# Shaping a helical minibinder against a bacterial thioesterase

This site on a bacterial thioesterase posed a problem of mixed chemistry. Aliphatic and aromatic side chains from its strands and helices lay among histidines, acidic residues and exposed backbone groups. A binder covering such a surface has to displace water from the oily parts without leaving polar groups stranded.

Target sequence: MFDDAAYHMLYSVFGWTGSSDNENRIAWADVQHTIDYKAEVSAGDILEIEAKLTKIGNKSITIYYEMKNIGNNEVAATLQVISVLFDLQTRESVVISEDLKDLASKHFR

The starting design was a three-helix minibinder of 77 residues: SNIIAALPFALRFLARAASDNGESPEEGKMILQMLMEMLAELQREIAKSGGSKELRELAKEAQDFLVKVLKKLAKSQ

In silico complex, binder last:
């Protein structure tokens, strides 16, 4: 089973969380994933994934991913993720600062 | 960049979790979701920076793995 460490590392590496590589007290935690399988894919297909921020809540964001098969221009799968901002020391959800909302919006445009 | 250093470890971790005997459908779905997120970020970084040879090879590797996982999940319902 996957653990949160691998997931946290991906967000930290790409830098959109507003944290440094090694001293992140605040982290995103995915609390819901919804995936929809739209069409078959084959080996050799070229896939392009777009990510879009569809909602910014007080303590959560919703990100929508669309995976498109470039060869036939069809959507192959979609993924919706709801992530909550979390304080790793208190283990409680936290309000998303205006700076972090701006950073997220710029990252997912 | 940190992406080149970190992503091979993340990809190997996902490959280990996905390959082999007894992977549950729930684990496969989680792996697919993480691969989609990873590939999206890899493609964003390549578009932004032009992509080193290593970064482009990682993206191809992630895509190939994503196709395998997606086909496996479709087969299992």
């Amino acid at each position: 089973m996957f653990d949160d460490a691998a997931y946290h590392m991906l967000y930290s590496v790409f830098g959109w969380t507003g944290s440094s590589d090694n001293e992140n007290r605040i982290a995103w935690a995915d609390v819901q994933h919804t995936i929809d399988y739209k069409a078959e894919v084959s080996a050799g297909d070229i896939l392009e994934i777009e990510a879009k921020l569809t909602k910014i809540g007080n303590k959560s964001i919703t990100i929508y991913y669309e995976m498109k098969n470039i060869g036939n221009n069809e959507v192959a799968a979609t993924l919706q993720v709801i992530s909550v901002l979390f304080d790793l020391q208190t283990r409680e959800s936290v309000v998303i600062s205006e700076d972090l909302k701006d950073l997220a919006s710029k990252h997912f445009r | 960049s940190n992406i080149i250093a970190a992503l091979p470890f993340a990809l190997r971790f996902l490959a280990r979790a996905a390959s082999d005997n007894g992977e549950s459908p729930e684990e496969g779905k989680m792996i697919l979701q993480m691969l989609m997120e990873m590939l999206a970020e890899l493609q964003r970084e390549i578009a932004k920076s032009g992509g080193s040879k290593e970064l482009r090879e990682l993206a191809k590797e992630a895509q190939d793995f994503l196709v395998k996982v997606l086909k496996k999940l479709a087969k299992s319902q």

All structures and outcomes here came from computation, and none from an experiment. Each round changed the best design so far, called the parent, and was compared with it.

Round 1. L66H changed a leucine in the binder's third helix that had rested against target Met67. The change was predicted to destabilize the complex severely, and Leu66 stayed. The variant could not be placed reliably on the target, so its contacts were unknown. A polar ring probably suited this oily spot poorly.

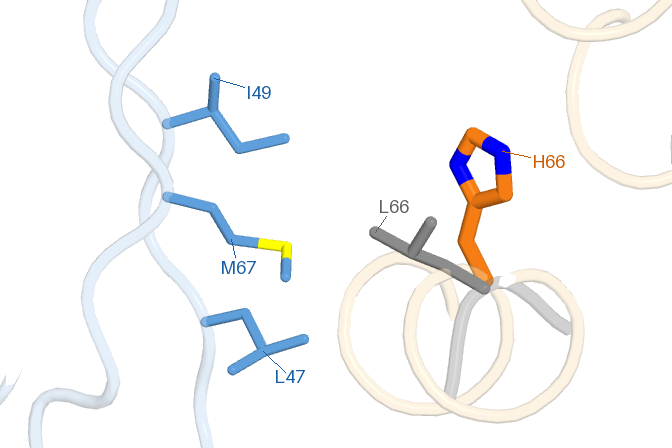
L66H is laid onto the parent's pose near target Leu47, Ile49 and Met67, with the old side chain gray, the new one orange and target residues blue. The close-ups each come from a single predicted structure, whose polar contacts are dashed; the text goes by what most predictions agree on, which may be fewer bonds.

Round 2. In the second helix, Q33L replaced a glutamine that hydrogen-bonded to target His33 and touched Leu79. Computed binding was essentially unchanged, and the parent was kept. Leucine lay against target His33, Ile35 and Leu79, so extra nonpolar contact may have offset the lost hydrogen bond.

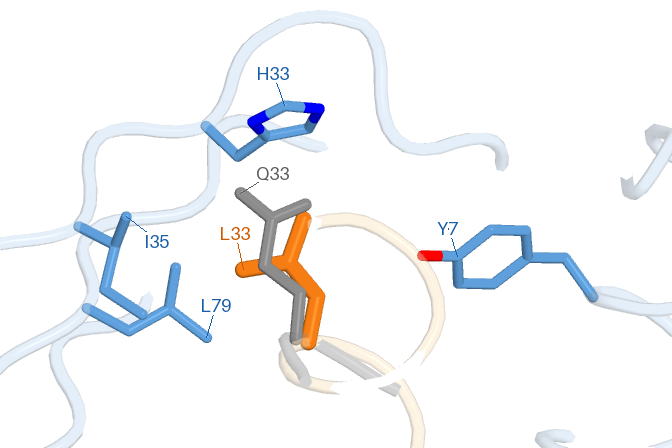
Q33L is shown with target Tyr7, His33, Ile35 and Leu79.

Round 3. L32A and M36E altered the second helix, where Leu32 had touched target Ile35 and Tyr37, and Met36 target Ile49 and Leu79. Predicted binding was far weaker, and both changes were dropped. No dependable pose emerged. Shrinking one hydrophobic side chain and burying a charge in place of another could each have been costly.

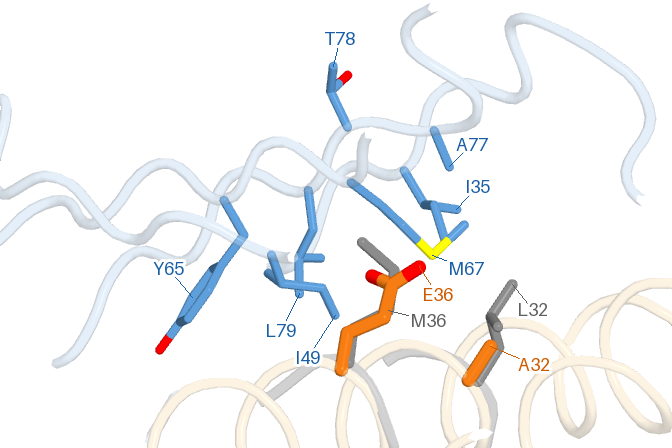
L32A and M36E are overlaid on the parent's pose near target Ile35, Ile49, Met67 and Leu79.

Round 4. L32F put an aromatic ring where leucine had met target Ile35 and Tyr37. The variant was expected to be a stronger binder and became the parent. Phe32 contacted target Ile35 and Met67. Nearby, binder Gln33 gained target Val81, and binder Met36 gained target Tyr65 and Met67, suggesting that the larger ring seated the helix more snugly on the strands.

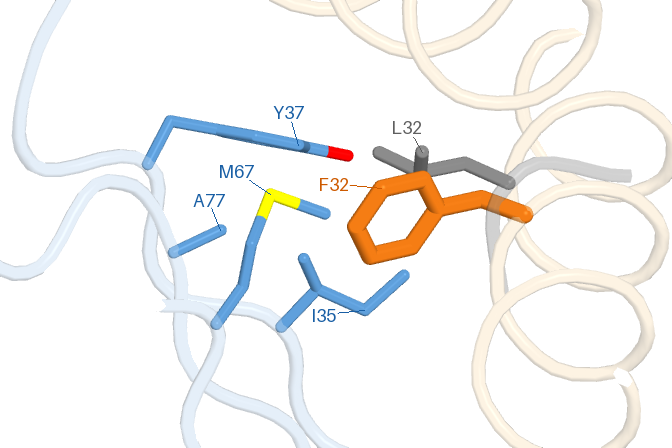
L32F is shown among target Ile35, Tyr37, Met67 and Ala77.

Round 5. F13V, R44V and L73G shortened a side chain in each helix. Phe13 had touched target Phe2 and Ala6, Arg44 had hydrogen-bonded to the backbone of target His107, and Leu73 had leaned on target Tyr37. Computed binding went down sharply, so the parent stood. Neither valine held a lasting contact, and Gly73 only grazed target Tyr37. The losses probably added up, though their separate costs were unknown.

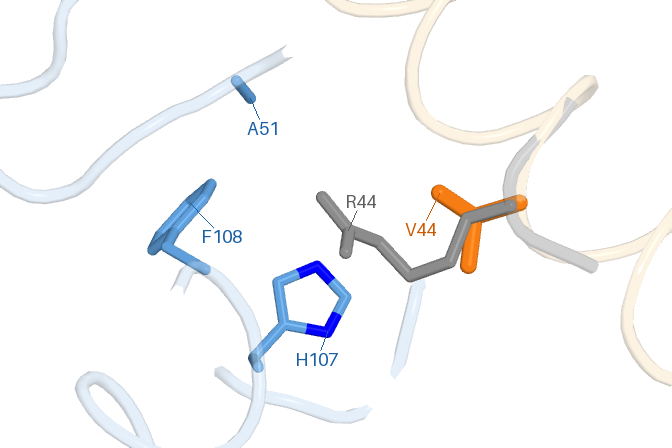
R44V is shown near target Ala51, His107 and Phe108.

Round 6. I3L in the first helix came with I31T and M34A in the second. Ile3 had contacted target Val13 and Phe14, Ile31 target Phe2, and Met34 target Phe2, Tyr7 and Leu10. Predicted binding held roughly level, and nothing was carried forward. Leu3 met target Ser12 and Val13, Thr31 had no stable partner, and Ala34 kept only target Tyr7. This packing against the target's N-terminal region seemed fairly forgiving.

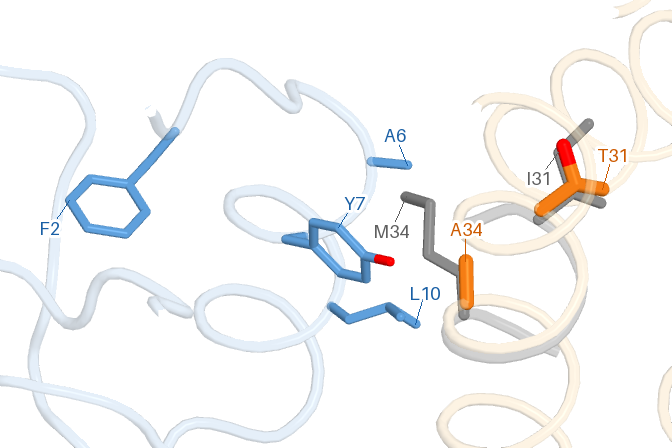
M34A and I31T are shown with target Phe2, Ala6, Tyr7 and Leu10.

Round 7. L14G removed a first-helix side chain touching target Leu10, while Q33E replaced an amide that now hydrogen-bonded to target Tyr7, Asp30 and His33. The pair was predicted to destabilize the complex and was discarded. Gly14 lost contact, and Glu33 kept only the hydrogen bond to target His33. Repulsion from target Asp30 was a plausible cause, as was glycine loosening the helix.

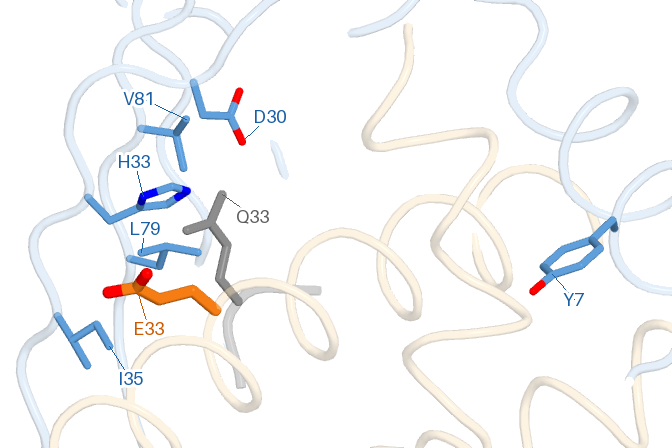
Q33E is shown with target Tyr7, Asp30, His33 and Leu79.

Round 8. L70Y and A74M enlarged two third-helix residues. Leu70 had touched target Tyr37, Val41 and Met67, whereas Ala74 had no consistent partner. Computed binding went up, and both changes entered the parent. Tyr70 kept leucine's contacts, added target Ala77 and hydrogen-bonded to the target backbone at Ala39 and Ala76. Met74 reached target Tyr37, Ala39 and Glu40. Either could have helped: tyrosine by pairing a nonpolar ring with a hydroxyl, methionine by covering more surface.

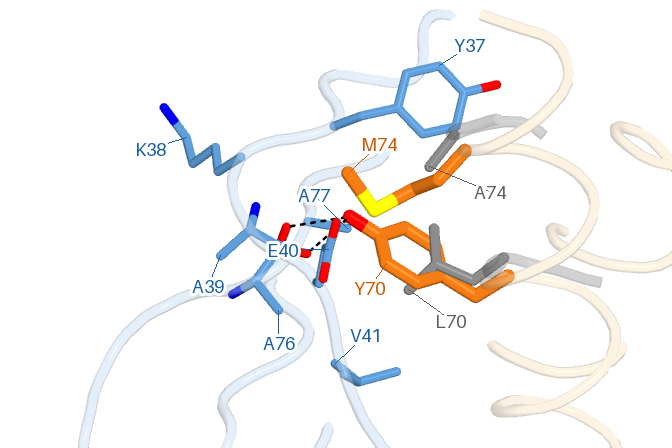
L70Y and A74M are shown with target Tyr37, Ala39, Glu40, Val41 and Ala76.

Round 9. K60R exchanged basic residues at a third-helix position with no lasting target contact. Predicted binding hardly moved, and Lys60 remained. Arginine found no partner either, as seemed natural for a position outside the interface.

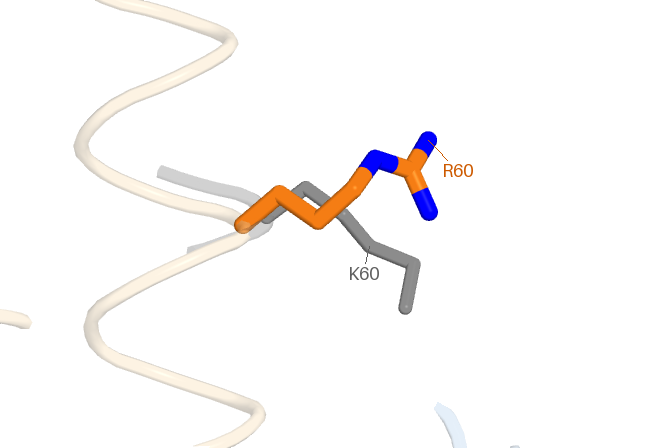
K60R is shown with no target residue near enough to draw.

Round 10. R44Q replaced the second-helix arginine that lay against target His107 and bonded to its backbone. The variant was expected to bind about as well, and the parent continued. Glutamine preserved the hydrogen bond, which valine had lost in round 5, hinting that a donor mattered more here than a positive charge.

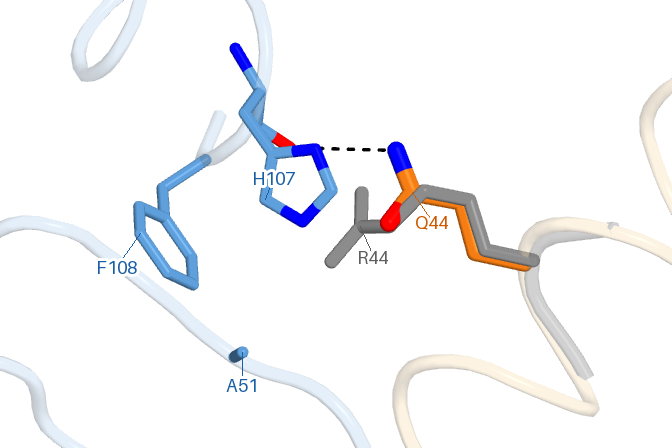
R44Q is shown beside target Ala51, His107 and Phe108.

Round 11. K29R changed a second-helix lysine resting on target Ile35. The complex was predicted to be about as stable as before, so lysine was retained. Arginine touched the same residue, presumably because both side chains offer a similar aliphatic stem.

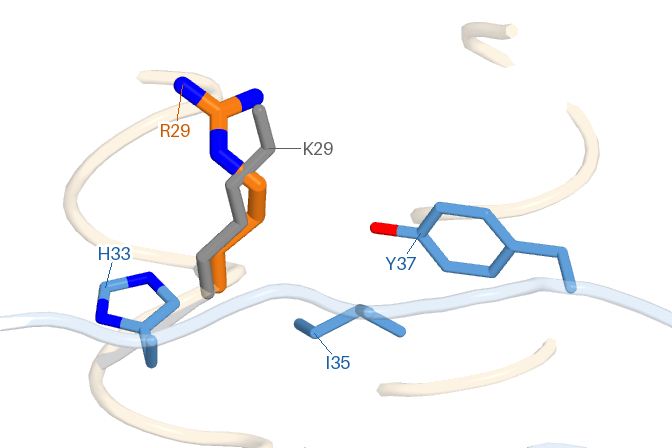
K29R is shown near target His33, Ile35 and Tyr37.

Round 12. M34A, Y70H and K71Q came together. Met34 had touched target Tyr7 and Leu10, Tyr70 had bridged the target backbone at Ala39 and Ala76, and its neighbour Lys71 had brushed target Val41 and Ala43. Computed binding stayed about level, and the set was not adopted. Ala34 made only faint contact, and His70 kept the bond to target Ala39 but lost that to Ala76. Gln71 gained a hydrogen bond to the backbone of target Val41, so gains and losses may have cancelled.

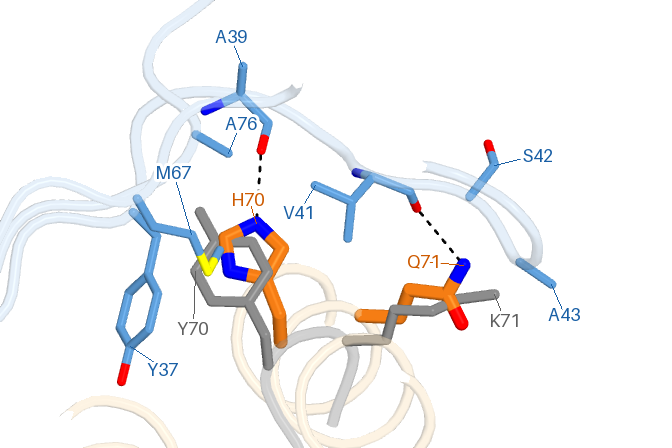
Y70H and K71Q are shown with target Tyr37, Ala39, Val41 and Ala76.

Round 13. M36Y changed the second-helix methionine nestled among target Ile49, Tyr65, Met67 and Leu79. The result was expected to be a much weaker binder, and Met36 stayed. With no trustworthy pose, contacts could not explain this. A rigid, hydroxyl-bearing ring probably could not fit the hydrophobic hollow that flexible methionine had filled.

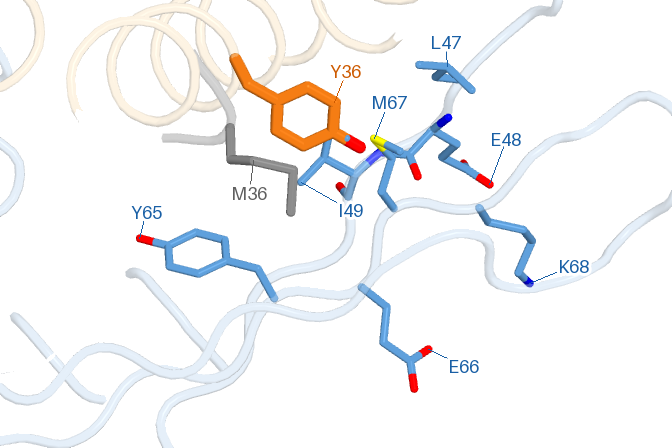
M36Y is laid onto the parent's pose near target Ile49, Tyr65 and Met67.

Round 14. M30A in the second helix accompanied L66N and Y70L in the third. Met30 had contacted target Phe2 and Tyr7, Leu66 had touched target Met67, and Tyr70 had supplied both packing and backbone bonds. Predicted binding was weaker, leaving the parent in place. Ala30 kept only target Phe2, Asn66 scarcely reached target Ile49 and Met67, and Leu70 still packed but lost the hydrogen bonds. Any of these could have contributed, although a polar residue at position 66 recalled round 1.

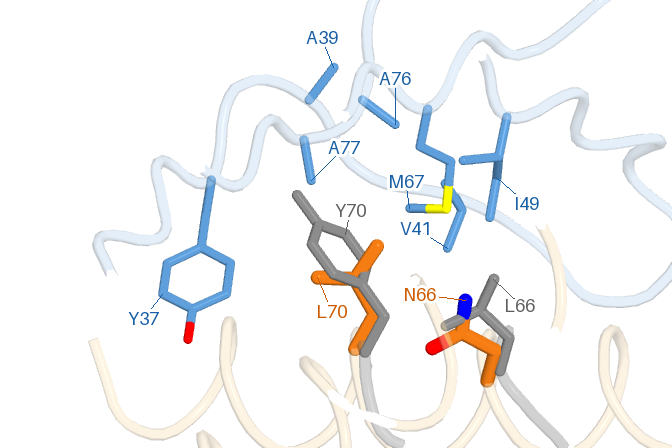
Y70L and L66N are shown with target Tyr37, Ala39, Ile49, Met67 and Ala76.

Round 15. Q43Y replaced a second-helix glutamine bonded to the target backbone at Leu47 and Ile49, and V67I enlarged a third-helix residue touching target Val41. There was no clear shift in computed binding, and neither change was kept. Tyr43 retained the bond to target Leu47 and lay against Glu48 and Ile49, while Ile67 added target Leu47. Binder Gln63 lost its bond to target Asp45. More packing apparently balanced poorer hydrogen bonding.

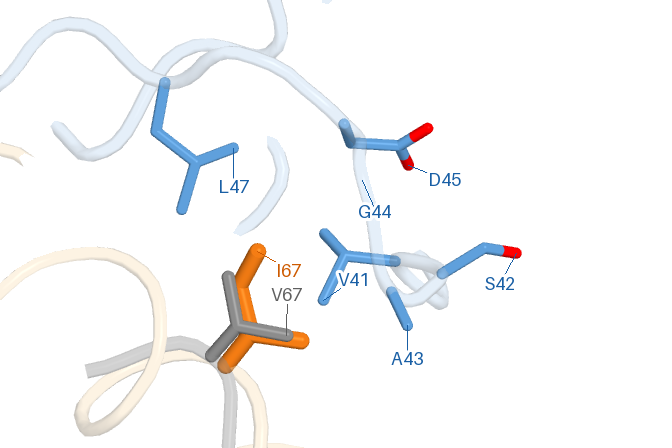
V67I is shown near target Val41, Asp45 and Leu47.

Round 16. M30D, Q63N and K71Q were combined. Met30 had touched target Phe2 and Tyr7, third-helix Gln63 had bonded to the target backbone at Asp45 and Leu47, and Lys71 had skimmed target Val41 and Ala43. Together the changes were predicted to stabilize the complex, and all were kept. Binder Asp30 touched only target Phe2, Asn63 preserved the backbone bonds, and Gln71 bonded to the backbone of target Val41. That new bond may have helped, but it had also formed in round 12 without a net gain, so the contacts did not settle the credit.

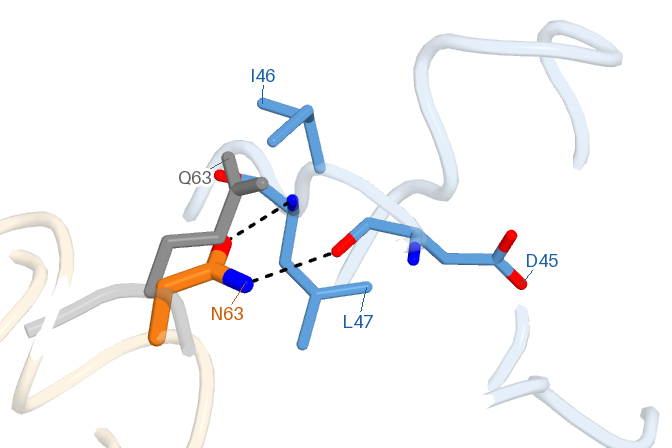
Q63N is shown with target Asp45, Ile46 and Leu47.

The best design carried M30D, L32F, Q63N, L70Y, K71Q and A74M. Its interface was modelled with confidence, and its predicted binding was far stronger than that of the starting design.

Final sequence: SNIIAALPFALRFLARAASDNGESPEEGKDIFQMLMEMLAELQREIAKSGGSKELRELAKEANDFLVKVYQKLMKSQ

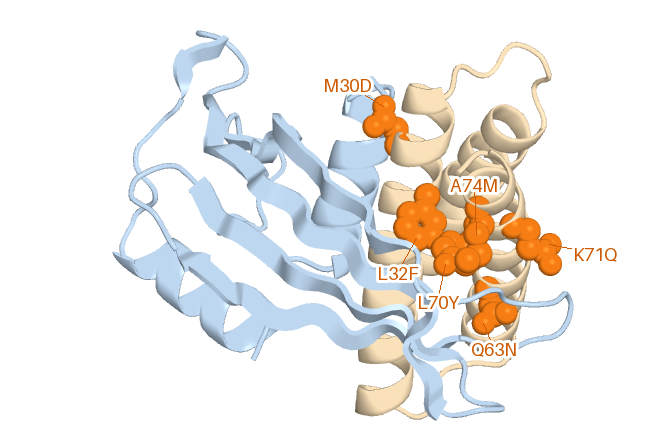
The final complex shows the target in pale blue and the binder in pale orange, with side chains that differ from the start as orange spheres.

The predictions favored a hydrophobic centre facing target Ile35, Ile49, Tyr65, Met67 and Leu79. On the binder, this meant an aromatic ring at position 32, a flexible methionine at 36 and a leucine at 66. Tyr70 and Met74, favored as a pair, extended the interface over target Tyr37 and the adjoining loop.

Around that centre, the favored design offered hydrogen-bonding side chains: amides at binder positions 43, 63 and 71 for the target backbone, and arginine at 44, where glutamine did about as well. Position 33 accepted glutamine or leucine, and positions 29 and 60 either lysine or arginine. The clearest things to avoid were histidine at 66 and tyrosine at 36. Grouped changes also argued, less certainly, against acids at 33 or 36 and against trimming the side chains at 13, 14, 32, 44 and 73 to small nonpolar residues or glycine.